Biochemist: The target is pentatricopeptide repeat-containing protein ELI1, chloroplastic-like, from Vitis vinifera: MYAKCGKIDDACLVFVKTSEKDVALWNAMILGLAYHGDGSDSLAVFSQMERTGVQPNDVTFIGVLSACNHSGLVEEGRVQFSSMADKHGLSPKLEHCACMLDLLGRVGHLKEAYELVQNMEGGRTLLELGDR
The starting minibinder is: SERARRRIERIERVLDEAERNGASDAALRRVFEELLEAFDDPEFSGEYWRLSRRAIFVLPEEGMSDLAVRLAERRQEKLQ

Folding the sequences together gives this model.
């Protein structure tokens, strides 16, 4: 989908030209930028989604946390992970937790990754992900 | 150069404000025009490249949406 810079810029043009954007279009742009390695742009799009009043969902946060993960944005990842419940009433799922564990492990914050595993209600499931 | 650095810093400040609280139409128009001009500058820098995409995601009000489209089109042209 977003294998080359030209394709991501094609998607950006379509996105900008679309006047009424639904959650699926926002999610596609956020995920596309995240997988392309443009995490800061992905987070900027998410910020605009919130400003326009379109409600983020679970798929939105897969994109947001993936953006943080690919870009090594540990503090932003923490903020966004907490905001799922605190701001948006969304319970993190296994995919969201896996993104956070990858982020914390990649940047060497292993004590915090361990604490994340211990604080999750489905702790056995997170331990299985962490063993990978 | 120091002039280019100061211009980039000004553009970054306007974009920061637009993302948080909204920037004035005049400030945003100036940013879009400066970024559009940068594509013709033989000393085009990677910072202008990054800022040009960031600017299109500000999603300006109706009166400036065409500038965002023009900026996205210029990026496509440069990649070809």
């Amino acid at each position: 989908m977003y294998a080359k810079c030209g394709k991501i810029d094609d998607a950006c043009l379509v996105f900008v030209k679309t006047s009424e954007k639904d959650v699926a279009l926002w999610n596609a742009m956020i995920l596309g930028l995240a997988y392309h390695g443009d995490g800061s742009d992905s987070l900027a799009v998410f910020s605009q989604m919130e400003r326009t009043g379109v409600q983020p969902n679970d798929v939105t946060f897969i994109g947001v946390l993936s953006a943080c993960n690919h870009s090594g944005l540990v503090e932003e990842g923490r903020v966004q992970f907490s905001s799922m419940a605190d701001k948006h009433g969304l319970s993190p799922k296994l995919e969201h937790c896996a993104c956070m564990l990858d982020l914390l492990g990649r940047v060497g914050h292993l004590k915090e990754a361990y604490e994340l595993v211990q604080n999750m209600e489905g702790g056995r499931t997170l331990l299985e992900l962490g063993d990978r | 150069s120091e002039r280019a650095r100061r211009r980039i810093e000004r553009i970054e400040r306007v974009l920061d404000e637009a993302e948080r609280n909204g920037a004035s139409d005049a400030a945003l128009r100036r940013v879009f025009e400066e970024l559009l001009e940068a594509f013709d500058d033989p000393e085009f820098s990677g910072e202008y490249w990054r800022l040009s995409r960031r600017a299109i995601f500000v999603l300006p009000e109706e009166g400036m949406s065409d500038l965002a489209v023009r900026l996205a089109e210029r990026r496509q042209e440069k990649l070809q």

Structural biologist: Every structure and outcome here reflects a computed view of the interface, not a laboratory measurement.

Biochemist: What does p.Arg20Asp+p.Arg53His do to binding?

Structural biologist: Binder Arg20 has no steady contact, while Arg53 rests against target Leu33 and forms salt bridges with Asp9, Asp38 and Asp41. Predicted binding becomes much weaker, with no reliable pose. Histidine may suit that acidic patch poorly, but either mutation could be responsible.

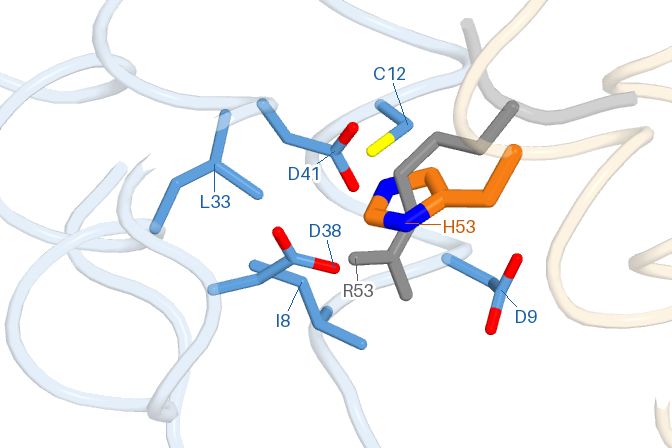
p.Arg53His near target Asp9, Leu33, Asp38 and Asp41, with the old side chain gray, the new orange and target residues blue. Dashes in these pictures mark polar contacts in a single prediction; only those that persist from model to model count as bonds in the text.

Biochemist: Is p.Glu19Arg+p.Phe57Arg beneficial?

Structural biologist: Binder Glu19 hydrogen-bonds through backbone to target Arg51, and Phe57 nestles among target Cys12, Phe15, Met29, Leu33 and Val45. The pair is predicted to be highly detrimental, leaving placement uncertain. Burying a charge in that hydrophobic pocket is a plausible cause.

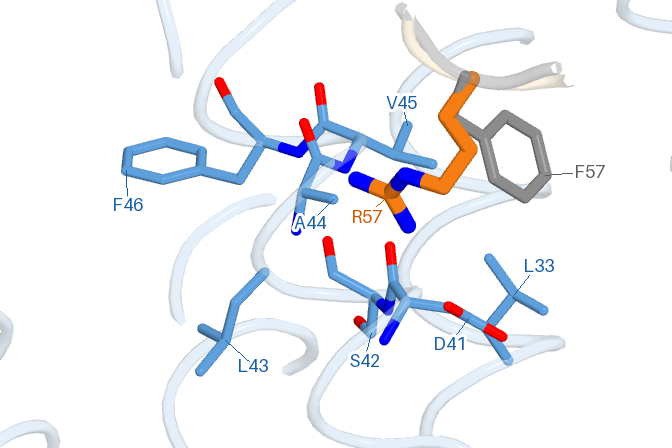
p.Phe57Arg, overlaid on the earlier pose, near target Leu33, Asp41 and Val45.

Biochemist: Is p.Trp49His+p.Arg53Lys harmful or helpful?

Structural biologist: Binder Trp49 grazes target Asp9, and Arg53 bridges the three aspartates. Very harmful, by prediction, with no convincing complex. Lysine keeps the charge, so shape or the loss of tryptophan may matter.

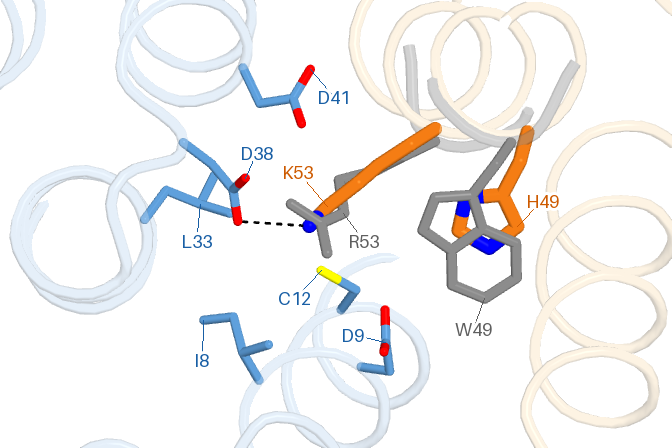
p.Trp49His+p.Arg53Lys near target Asp9, Asp38 and Asp41.

Biochemist: What follows from p.Val69Ile?

Structural biologist: Val69, in binder helix 4, lies against target Val16 and Lys17. Predicted binding is essentially unchanged. Isoleucine keeps both contacts, so the extra carbon seems tolerated, although binder Arg53 loses its bridge to target Asp9. The starting design stays.

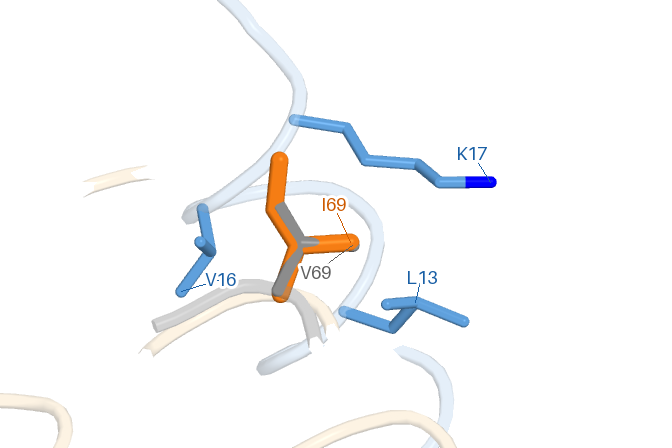
p.Val69Ile beside target Leu13, Val16 and Lys17.

Biochemist: Does p.Ala18Val+p.Gln76Pro benefit engagement?

Structural biologist: Binder Ala18 makes a backbone hydrogen bond to target Arg51; Gln76 touches target Asp9 and Leu13 and hydrogen-bonds to Asp10. No, the prediction is far worse, without a dependable pose. Proline may disrupt helix 4, though valine could contribute.

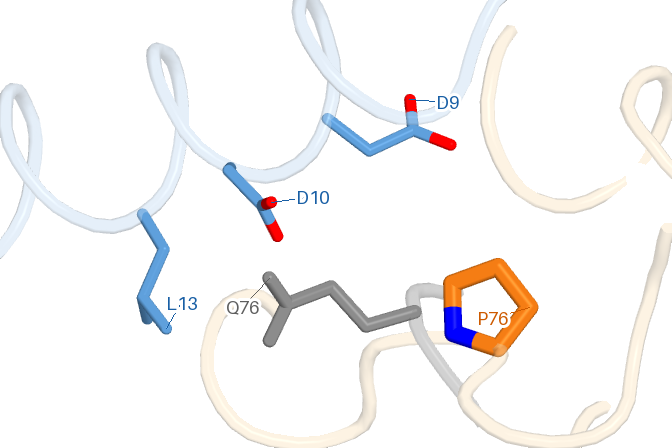
p.Gln76Pro near target Asp9, Asp10 and Leu13.

Biochemist: Does p.Val69Asp help or harm?

Structural biologist: It replaces the valine covering target Val16 and Lys17. Harm is predicted, and docking becomes uncertain. A carboxylate probably sits badly against Val16, despite the nearby lysine.

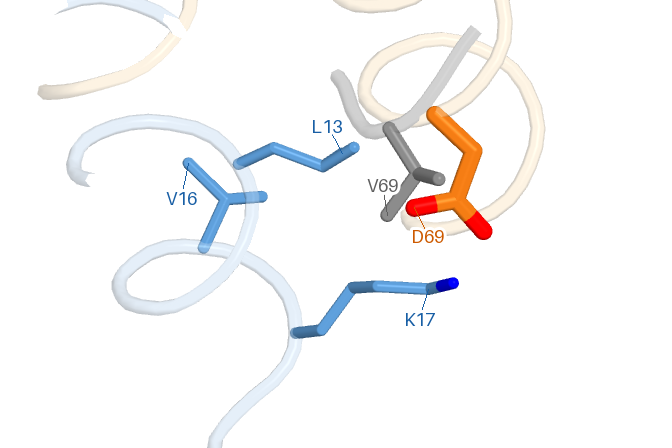
p.Val69Asp, overlaid on the earlier pose, near target Val16 and Lys17.

Biochemist: What consequence does p.Arg50Leu+p.Phe57Tyr have?

Structural biologist: Binder Arg50 has no regular partner, and Phe57 fills the hydrophobic pocket. Computed binding weakens sharply, and no trustworthy pose emerges. The pocket may reject tyrosine's hydroxyl, but the leucine's effect cannot be separated.

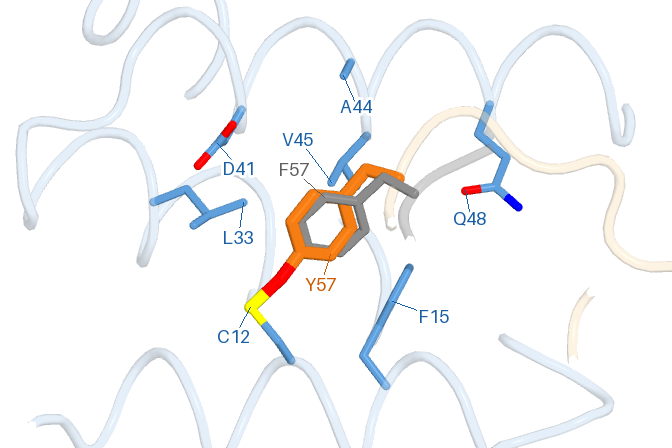
p.Phe57Tyr near target Cys12, Phe15, Leu33 and Val45.

Biochemist: Can p.Arg20Glu+p.Phe57Ile be regarded as beneficial?

Structural biologist: Again the pair replaces an unengaged arginine and the pocket's ring. No, it is predicted to be detrimental. Binder Glu20 makes no steady contact, and Ile57 touches target Asp41, Ala44 and Val45, apparently too short to fill the pocket. Binder Glu61 gains a bridge to target Arg51, but packing against target Asp9, Leu13 and Asp41 thins elsewhere.

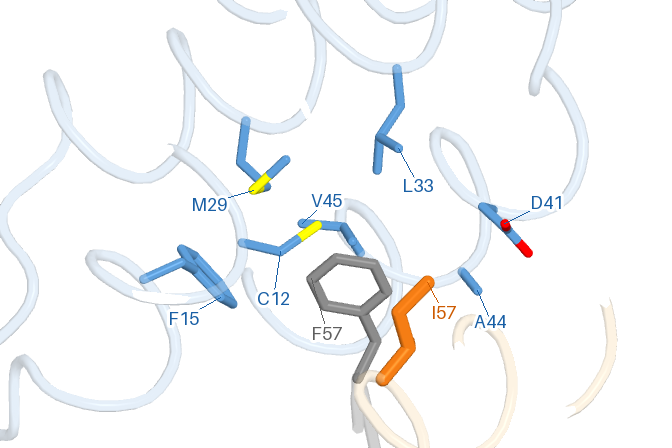
p.Phe57Ile near target Phe15, Met29, Asp41, Ala44 and Val45.

Biochemist: Is p.Arg75Ser harmful or helpful?

Structural biologist: Arg75, in binder helix 4, leans on target Asp9 and forms a salt bridge with it. The mutation is predicted to be very harmful, with no settled pose. Serine lacks both reach and charge, suggesting this pairing anchors the helix.

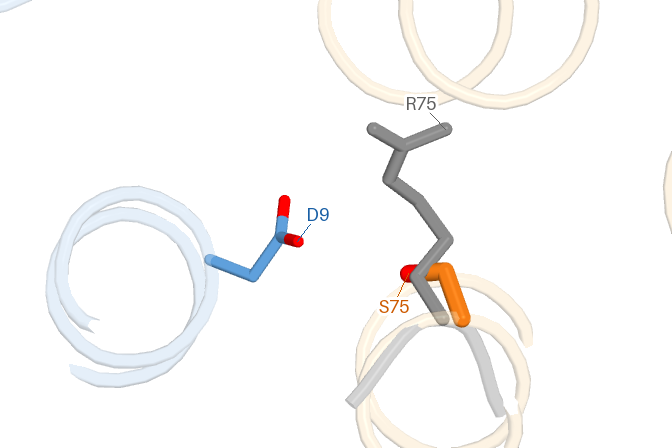
p.Arg75Ser beside target Asp9.

Biochemist: How does p.Ala18Gly+p.Arg75Gln affect binding?

Structural biologist: Those binder positions supply the backbone bond to target Arg51 and the bridge to Asp9. Predicted binding becomes far weaker, and placement is unreliable. Neutral glutamine cannot form the bridge, echoing serine, while glycine may also loosen helix 1.

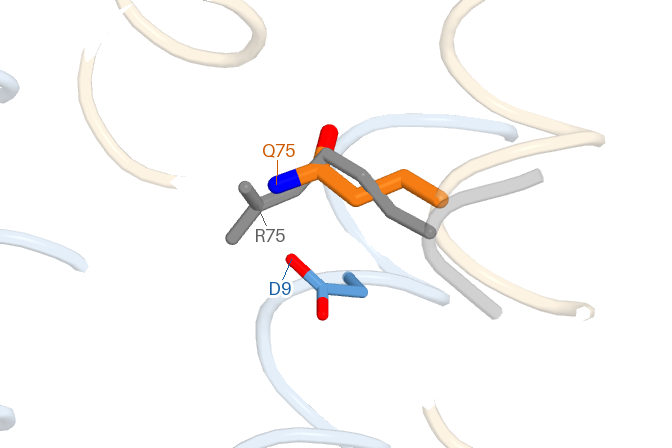
p.Arg75Gln beside target Asp9.

Biochemist: Is there any benefit in p.Trp49Tyr?

Structural biologist: Trp49, in binder helix 3, only brushes target Asp9. No, the modelled result is worse, without a credible pose. So faint a contact does not explain that.

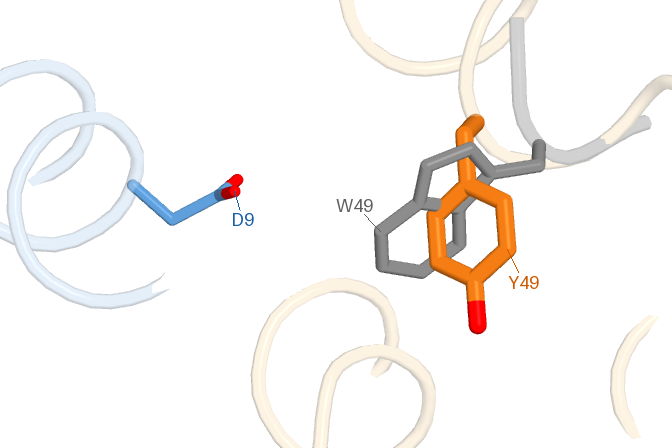
p.Trp49Tyr, overlaid on the earlier pose, near target Asp9.

Biochemist: Is p.Val69Ile+p.Gln76Arg harmful or helpful?

Structural biologist: Binder Val69 meets target Val16 and Lys17; Gln76 meets target Asp9, Asp10 and Leu13. Helpful, by prediction, making this the best design so far. Ile69 keeps its contacts, and Arg76 lies along Leu13 and forms a salt bridge with Asp10, while binder Arg53 releases Asp9. Since isoleucine alone is neutral, the new charge pair probably explains the gain.

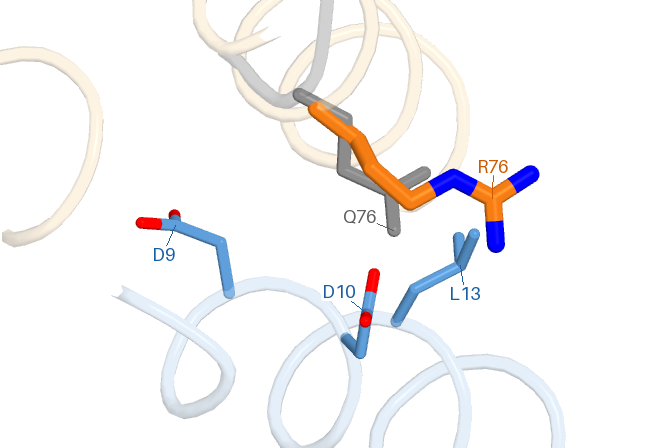
p.Gln76Arg near target Asp9, Asp10 and Leu13.

Biochemist: On that design, what does p.Glu61Lys do?

Structural biologist: Here Glu61, in binder helix 3, pairs with target Arg51. Binding is expected to weaken. Lysine finds no lasting partner, probably because the charge reversal replaces attraction with repulsion.

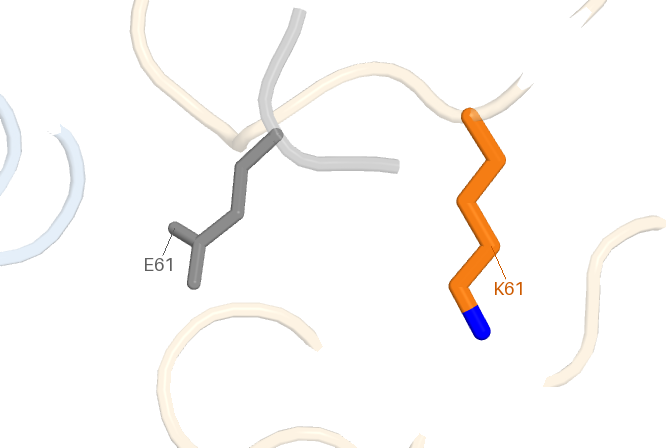
p.Glu61Lys, with the old binder overlaid on the new pose and no target residue close enough to draw.

Biochemist: Is p.Phe57Leu beneficial?

Structural biologist: It replaces the ring lodged among target Cys12, Phe15, Met29, Leu33 and Val45. No, it is computed to be detrimental. Leucine keeps most of those neighbours but trades Cys12 for Asp41. Binder Ile56 now touches target Val16, and binder Leu59 makes a backbone bond to target Gln48, yet the flat ring apparently fits better.

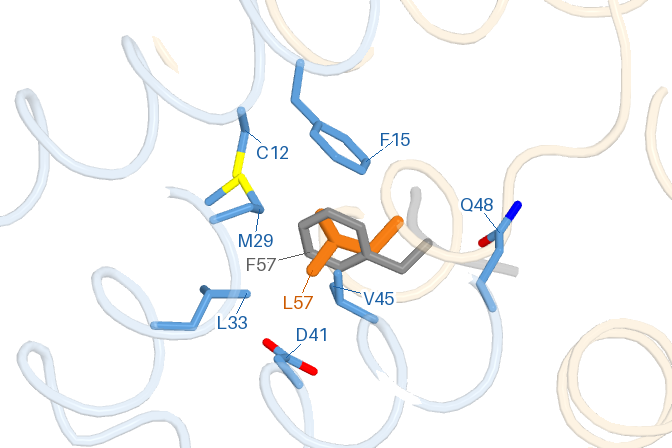
p.Phe57Leu among target Cys12, Phe15, Met29, Leu33 and Val45.

Biochemist: Does p.Pro60Asp+p.Glu61Asp harm or help the complex?

Structural biologist: Binder Pro60 skims target Val16 and Gln48, and Glu61 bridges to target Arg51. The pair is predicted to help greatly and becomes the best design so far. Asp60 contacts Val16 and pairs with target Lys21; Asp61 keeps the Arg51 bridge and rests on Gln48. Binder Ala68 also reaches Val16. Matching both basic residues plausibly helps, as might removing proline from helix 3, but neither mutation is tested alone.

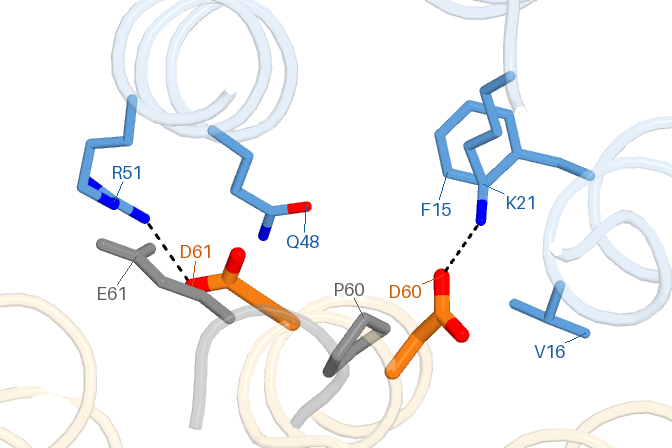
p.Pro60Asp+p.Glu61Asp near target Val16, Lys21, Gln48 and Arg51.

Biochemist: Building on that, what consequence does p.Arg53Met have?

Structural biologist: Binder Arg53 currently touches target Leu33 and bridges to Asp38 and Asp41. Predicted binding becomes stronger, and this is now the best design so far. Met53 and binder Ile56 both settle against target Cys12, although binder Arg76 loses some packing on target Asp10. A flexible nonpolar chain seems to outweigh the lost bridges here, so the earlier histidine and lysine results need not reflect a requirement for arginine.

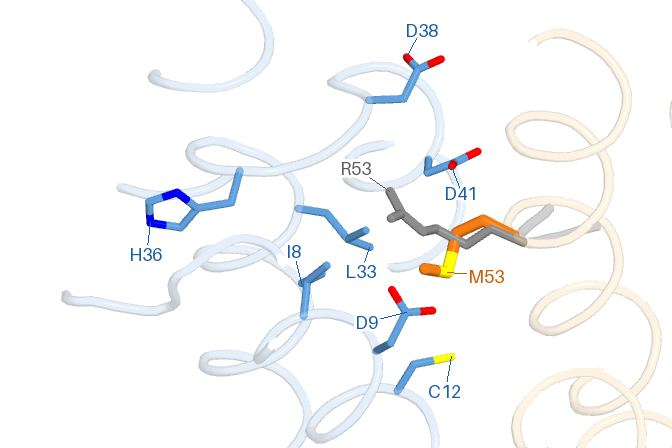
p.Arg53Met near target Cys12, Leu33, Asp38 and Asp41.

Biochemist: Can p.Asp61Glu+p.Leu79Ala be considered beneficial?

Structural biologist: Binder Asp61 engages target Gln48 and Arg51, and Leu79 rests on target Asp9. No, it looks inconsequential in the prediction and is not kept. Glu61 preserves both contacts, Ala79 hardly reaches Asp9, and binder Arg76 regains packing on target Asp10. Either acid appears to serve at 61, and bulk at 79 seems dispensable.

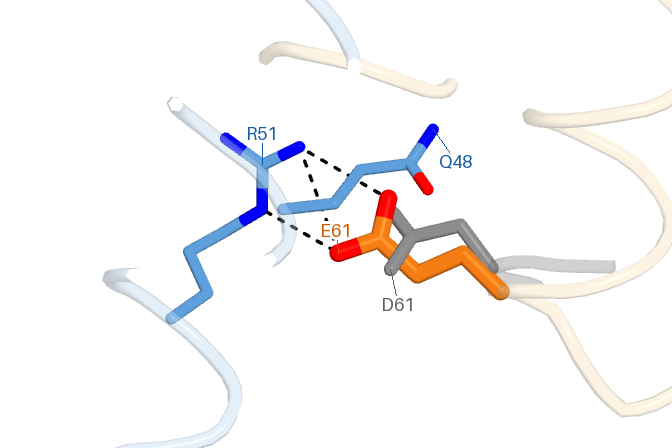
p.Asp61Glu beside target Gln48 and Arg51.

Biochemist: Is p.Arg50Asn+p.Met53Ile harmful or helpful?

Structural biologist: Binder Arg50 just grazes target Asp38, while Met53 sits against target Cys12. The prediction says harmful. Asn50 only brushes target Asp41, and Ile53 leaves Cys12 for faint contact with Leu33 and Asp41. Branched isoleucine may lack methionine's reach, though asparagine could share the blame.

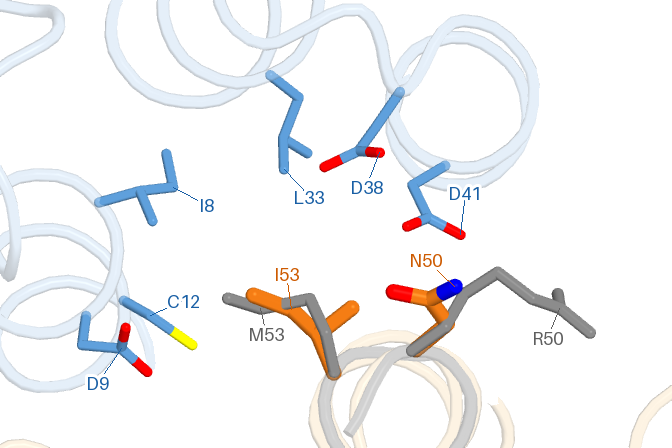
p.Arg50Asn+p.Met53Ile near target Cys12, Leu33, Asp38 and Asp41.

Biochemist: Which design is best overall?

Structural biologist: The one carrying p.Arg53Met+p.Pro60Asp+p.Glu61Asp+p.Val69Ile+p.Gln76Arg, predicted to be far better than the start, with a confidently modelled interface: SERARRRIERIERVLDEAERNGASDAALRRVFEELLEAFDDPEFSGEYWRLSMRAIFVLDDEGMSDLAIRLAERRREKLQ

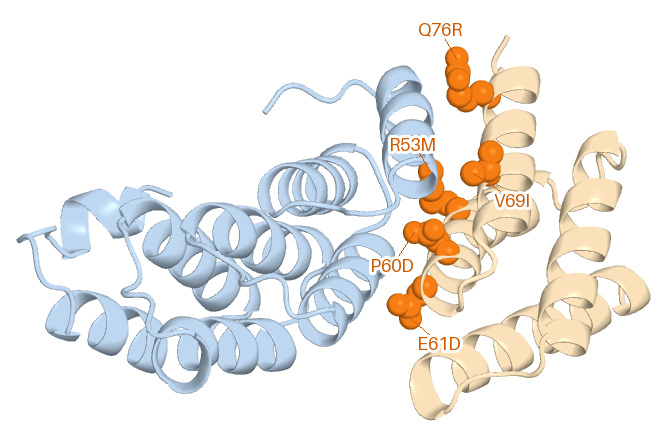
The final complex, with the target pale blue, the binder pale orange and side chains differing from the start as orange spheres.

Biochemist: What does this target want from a binder?

Structural biologist: The predictions favor a hydrophobic centre flanked by matched charges, presented by binder helices 3 and 4. Phenylalanine at 57 fills the target's pocket of Cys12, Phe15, Met29, Leu33 and Val45, with methionine at 53 and isoleucine at 56 covering Cys12. Valine or isoleucine at 69 suits target Val16, and binder Ala72 and Glu73 rest on target Leu13. On one flank, arginines at 75 and 76 meet target Asp9 and Asp10; on the other, acids at 60 and 61 meet target Lys21 and Arg51.

The predictions argue against replacing binder Phe57, Arg75 or Trp49, and against aspartate at 69 or lysine at 61. Proline at 76 and isoleucine at 53 also look unfavorable, though each appears only alongside another mutation.